# Tuning a minibinder against an OmpR/PhoB-type domain

The target is an OmpR/PhoB-type domain-containing protein from Ktedonobacteria. Its site spans a helix, neighbouring strands and loops, and mixes hydrophobic and charged side chains.

Target sequence: MNHIVSDRLCCGPHIVGYQIYHNDAFRYLQINGRLVKLSPTEYKLCIRLLRHFEWLQQFALYQREHPYSEAPNVYVSFEELRHGANLAERSHVTKHLSNANSKLRVHGISIICVNEYGYTLDFQRVSPIRTSA

Starting binder, 70 residues: MDLEIEIEVLLLKIAQMKKIYKKNPKYSKKFKDLYEELRGLRNKPEPSDEGFDEIYSKYREVLRDINKDN

A model of the two together, with the target as the first chain:
Amino acid sequence: MNHIVSDRLCCGPHIVGYQIYHNDAFRYLQINGRLVKLSPTEYKLCIRLLRHFEWLQQFALYQREHPYSEAPNVYVSFEELRHGANLAERSHVTKHLSNANSKLRVHGISIICVNEYGYTLDFQRVSPIRTSA
Amino acid sequence: MDLEIEIEVLLLKIAQMKKIYKKNPKYSKKFKDLYEELRGLRNKPEPSDEGFDEIYSKYREVLRDINKDN
């Protein structure tokens, strides 16, 4: 049994403007100091989407130096999400991600459906305007 | 630094959305226009966060319109 780090936060994906940590044992995210508890399925799907966005950031920087590189999909496909979370149907992906979106949206993270292809993450930019009003 | 990364990621997203919706001229034109706006911002000596926020807001509005039409 591999429980060595069950009580430790793991450094999450490096996403611009956000401080994200995750805990696989308890299936929560910490987003800018706030905890978000997710179901097992929601957690698997969200981690996959977060890692993909981190990769997009890395690719975007890489492409500036390598403009001929073929760009990755900006979404994670329905099939990849379904398979990765061991779900029987596409509608299960939609339902779990809708629930996860409700939990993440209050922290500035939106889970966006891209037509019939899959999902991508969208991050609200932090603004100091609310502190000056 | 952070703004440059956000601009490049959004450029990737818009370029791909234009291809995904190429058979729908309403949305493909909107994504094309946003792409050129964003390229214009990137080419400025000091791209502003306010300028990026305006473009990003329009992008999110197009995505919301697409979801509403579905």

The binder's first helix lies against the target's Val16, the helix from Phe53 to Arg64, and the loop around Val74. Its third helix meets the target's Asp122 to Arg125. All structures and changes in binding here come from computation, not experiment. Each variant carries substitutions in the binder and is compared with the parent, the best design so far.

## M17N

The binder's Met17 rests on the target's Val114. With asparagine there, predicted binding is about the same, so the parent stays. Asn17 hydrogen-bonds to the target's Tyr75, perhaps offsetting the lost hydrophobic contact.

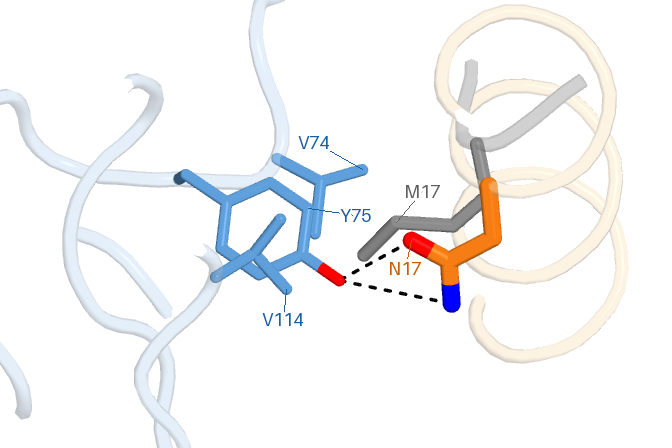
M17N near the target's Val74, Tyr75 and Val114, with the old side chain gray, the new one orange and target residues blue. Throughout, dashed lines are the polar contacts of just the one model drawn; a bond that most other predictions lack is treated as absent in the text.

## K13S + F52E

The binder's Lys13 touches the target's Phe53 and Val74 and hydrogen-bonds to the Leu121 backbone; its Phe52 leans on the target's Arg125. The variant is a far poorer predicted binder. Glu52 forms a salt bridge with Arg125, but Ser13 only grazes Val74, suggesting that serine is too short.

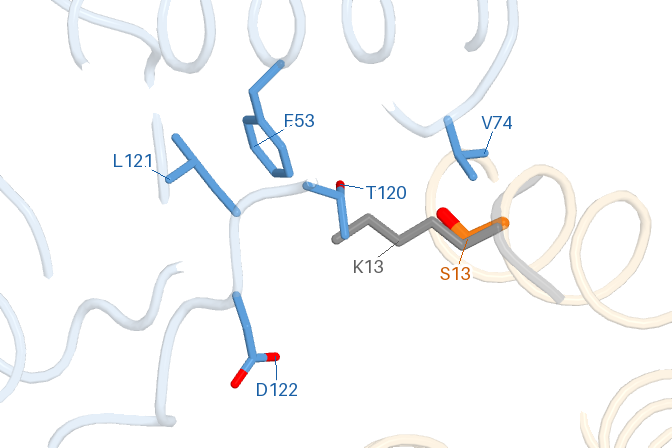
K13S near the target's Phe53, Val74 and Leu121.

## E6D + K13E

The binder's Glu6 contacts the target's Val16 and Arg125, and Lys13 reaches its Phe53, Val74 and Leu121. The modelled interaction gets much weaker. Asp6 retains a salt bridge to Arg125 but loses Val16, while Glu13 keeps only Val74. An acid near the target's Asp122 may be unfavorable, though either substitution could be responsible.

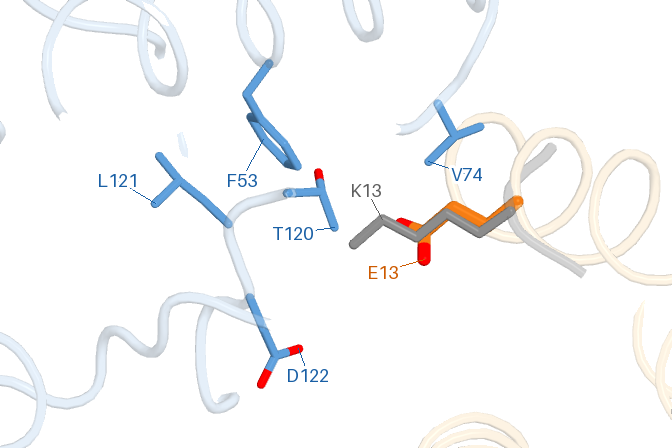
K13E near the target's Phe53, Val74 and Asp122.

## I5M + N67L

The binder's Ile5 nestles against the target's Val16, Gln57 and Leu61, while Asn67 brushes the target's Cys113. This variant scores below the parent. Met5 lets go of Val16, and Leu67 finds no lasting partner. Flexible methionine may fit less snugly than branched isoleucine.

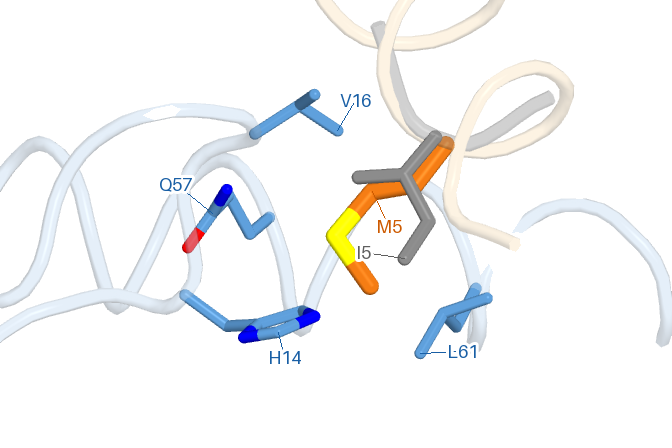
I5M near the target's Val16, Gln57 and Leu61.

## L12F + F52G

The binder's Leu12 sits on the target's Phe59 and Ala60, and Phe52 on its Arg125. By the model, the variant is far less likely to bind. Its placement is too uncertain to read contacts from. A ring at 12 might crowd the interface, or glycine might loosen the third helix.

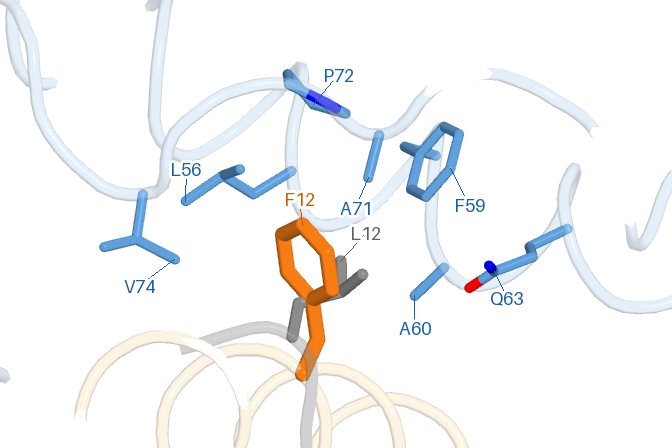
L12F near the target's Phe59 and Ala60.

## M17N + I66A

The substitution at Met17, which touches the target's Val114, returns with one at Ile66, which has no persistent target contact. The pair is a better predicted binder and becomes the parent.

Asn17 again bonds to the target's Tyr75. The binder's Lys13, Gln16 and Asn67 gain polar links to the target's Asp122, Asn73 and Cys113 backbone, respectively. Since M17N alone was neutral, I66A appears to matter, possibly by letting the helices settle differently, as Ala66 itself stays off the target.

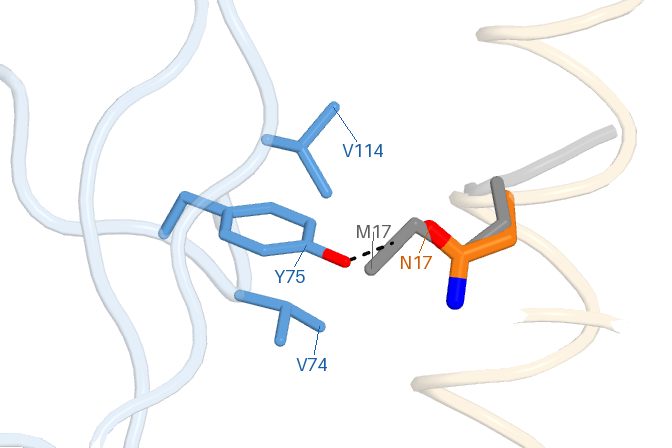
M17N near the target's Tyr75 and Val114.

## R60G

The binder's Arg60 forms a salt bridge with the target's Asp122. Swapping in glycine leaves the modelled interaction essentially unchanged, and the parent is kept. Both this bridge and the one from the binder's Lys13 disappear, so pairing with Asp122 seems to add little here.

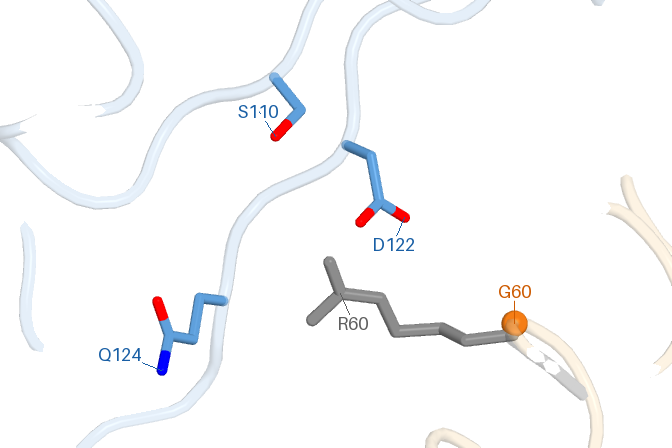
R60G near the target's Asp122 and Gln124.

## E4P + I20R

The binder's Glu4 skims the target's Arg64, and Ile20 lies against the target's Tyr75 and Tyr117. The variant scores far below the parent. Arg20 keeps Tyr117 and reaches the target's Val114 and Asn115 backbone, but leaves Tyr75. That loss could be costly, as could proline's tendency to disrupt a helix.

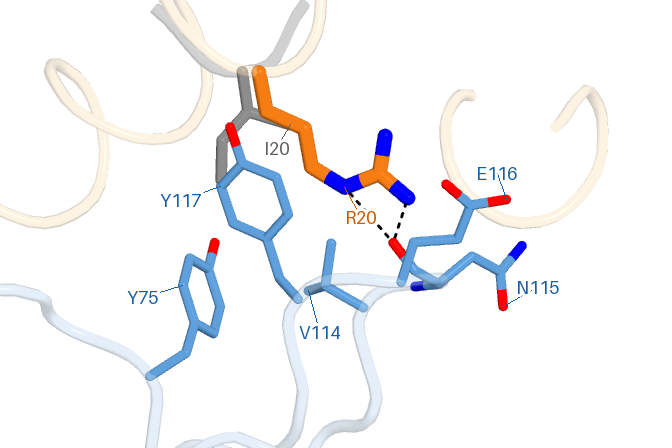
I20R near the target's Tyr75, Val114, Asn115 and Tyr117.

## E4Q + I5A

The binder's Glu4 is at the fringe of the target's Arg64, while Ile5 spans its Val16, Gln57 and Leu61. The modelled interaction gets weaker. Gln4 remains peripheral, and Ala5 reaches only Leu61, so the shrunken side chain at 5 is the likelier cause.

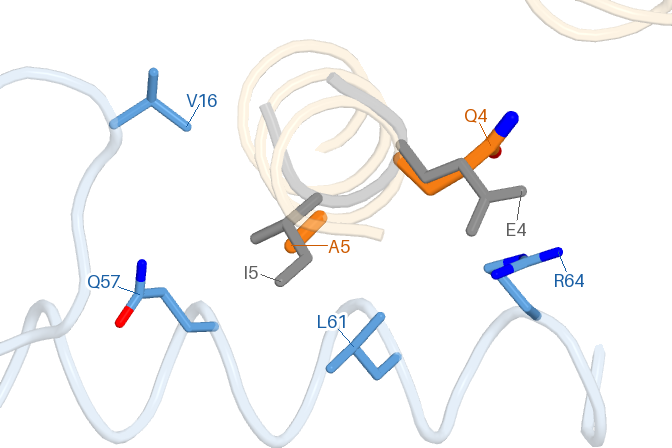
I5A and E4Q near the target's Val16, Gln57, Leu61 and Arg64.

## E8Y + L63F

The binder's Glu8 lies on the target's Ala60 and Arg64; Leu63 lightly touches the target's Tyr75, Ile112 and Val114. The result is a poorer predicted binder. Tyr8 keeps the same partners, and Phe63 presses on Ile112 and Val114. The new contacts offer no clear explanation, though losing an acid beside Arg64 may contribute.

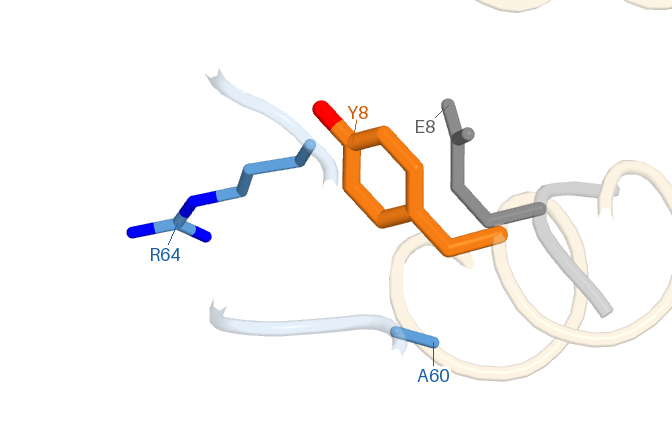
E8Y near the target's Ala60 and Arg64.

## E4D

The binder's Glu4 has only a glancing contact with the target's Arg64. Aspartate scores about level with it, and the parent stands. Asp4 is just as marginal, suggesting that either acid suits this edge.

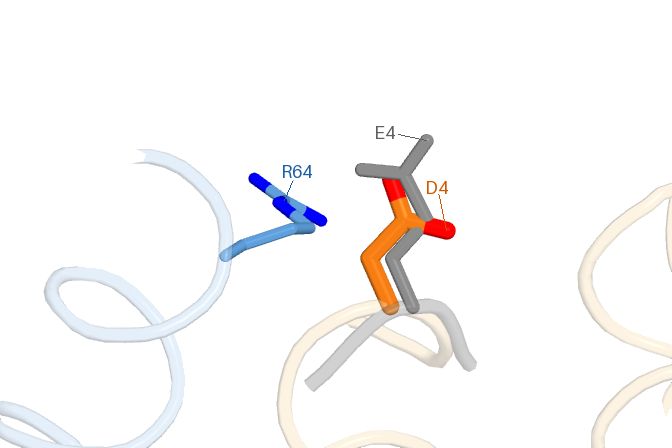
E4D near the target's Arg64.

## Y56L

The binder's Tyr56 rests on the target's Asp122 and hydrogen-bonds to it and to the Phe123 backbone. With leucine, the modelled interaction gets stronger, and Y56L is carried forward.

Leu56 lies against the target's Arg125, and the binder's Arg60 now bonds to the Phe123 backbone. Arginine's aliphatic stem can partner a hydrophobic side chain, and removing the ring may give Arg60 room.

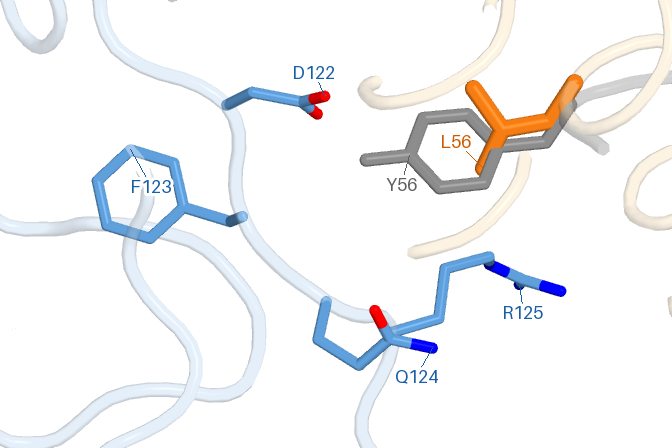
Y56L near the target's Asp122, Phe123 and Arg125.

## I5F

The binder's Ile5 still contacts the target's Val16, Gln57 and Leu61. Phenylalanine makes the design much less likely to bind, by the model. Phe5 holds only Leu61. This lone substitution suggests that shape matters here as well as hydrophobicity.

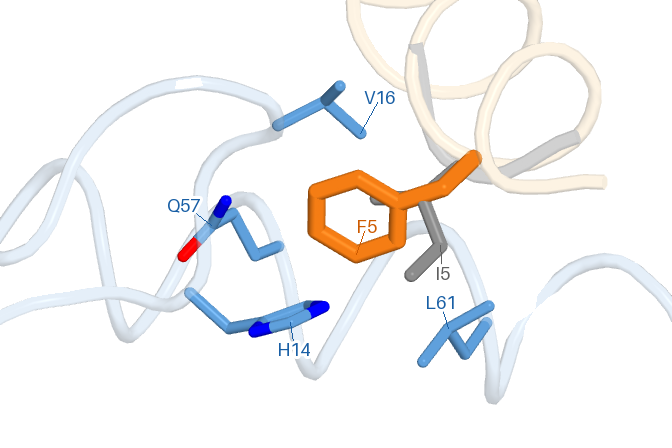
I5F near the target's Val16, Gln57 and Leu61.

## K13H + N67I

The binder's Lys13 touches the target's Val74 and bonds to the Leu121 backbone; Asn67 touches the target's Val114 and bonds to the Cys113 backbone. The variant scores above the parent and replaces it.

His13 contacts the target's Phe53 and Val74 and hydrogen-bonds to Thr120, while Ile67 stays on Val114. The binder's Glu8 regains a salt bridge with the target's Arg64. Histidine may supply both bulk and a polar tip, and isoleucine suits a valine neighbour, but their contributions cannot be separated.

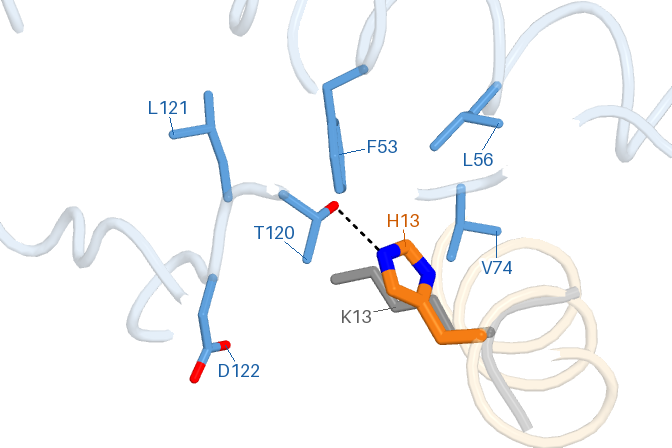
K13H near the target's Phe53, Val74 and Thr120.

## Q16K + Y21I

The binder's Gln16 hydrogen-bonds to the target's Asn73 and Val74 backbone, while Tyr21 hardly reaches the target's Val114. Predicted binding weakens. Lys16 lies along the target's Asn73 to Tyr75 without those bonds, and Ile21 remains marginal. The missing amide, which can both donate and accept hydrogen bonds, is the probable cause.

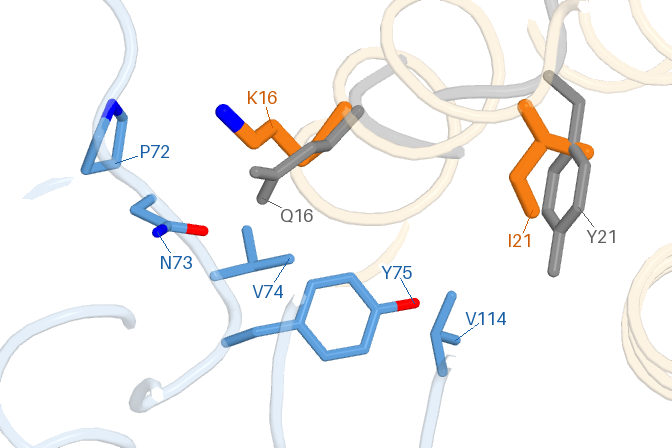
Q16K and Y21I near the target's Asn73, Val74, Tyr75 and Val114.

## I5H + R60N

The binder's Ile5 covers the target's Val16, Gln57 and Leu61, and Arg60 links to its Asp122 and Phe123 backbone. This is a far poorer predicted binder. His5 loses Val16, and Asn60 keeps just a hydrogen bond to Asp122. Glycine at 60 was tolerated in an earlier parent, so suspicion falls mainly on the ring at 5.

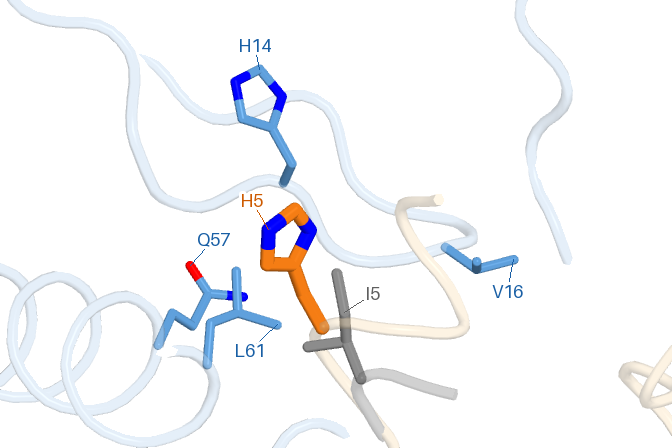
I5H near the target's Val16, Gln57 and Leu61.

## The resulting design

The best design combines K13H, M17N, Y56L, I66A and N67I. It scores far above the start, with a confidently modelled interface.

Final sequence: MDLEIEIEVLLLHIAQNKKIYKKNPKYSKKFKDLYEELRGLRNKPEPSDEGFDEILSKYREVLRDAIKDN

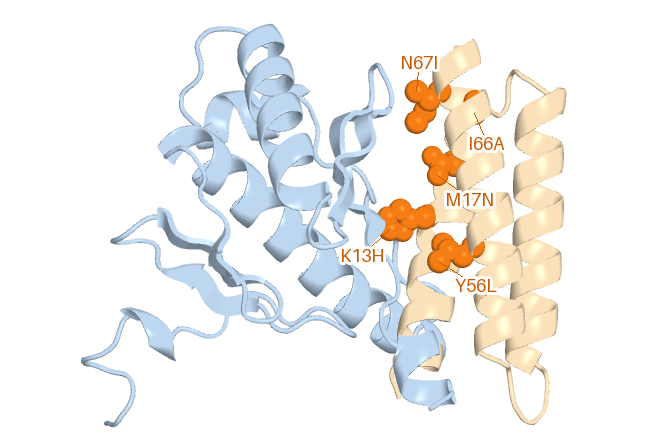
The final complex, with the target pale blue, the binder pale orange and the changed side chains as orange spheres.

## What this target wants

On the binder's first helix, the predictions favor isoleucine at 5 against the target's Val16, Gln57 and Leu61, with Val9, Leu12 and Ile20 continuing the hydrophobic face. The favored design sets His13 by the target's Phe53 and Thr120, and amides at 16 and 17 along its Asn73 to Tyr75 loop. Binder acids at 4 and 8 meet the target's Arg64, and those at 6, 49 and 53 meet its Arg125.

On the third helix, the predictions favor leucine over tyrosine at 56, joining Phe52 against the target's Arg125. Ala66 and Ile67 are also favored, though each arrived with another substitution.

The clearest thing to avoid is a ring at binder position 5. Evidence from paired substitutions also argues, less firmly, against methionine or alanine there, serine or glutamate at 13, lysine at 16, proline at 4, arginine at 20 and glycine at 52.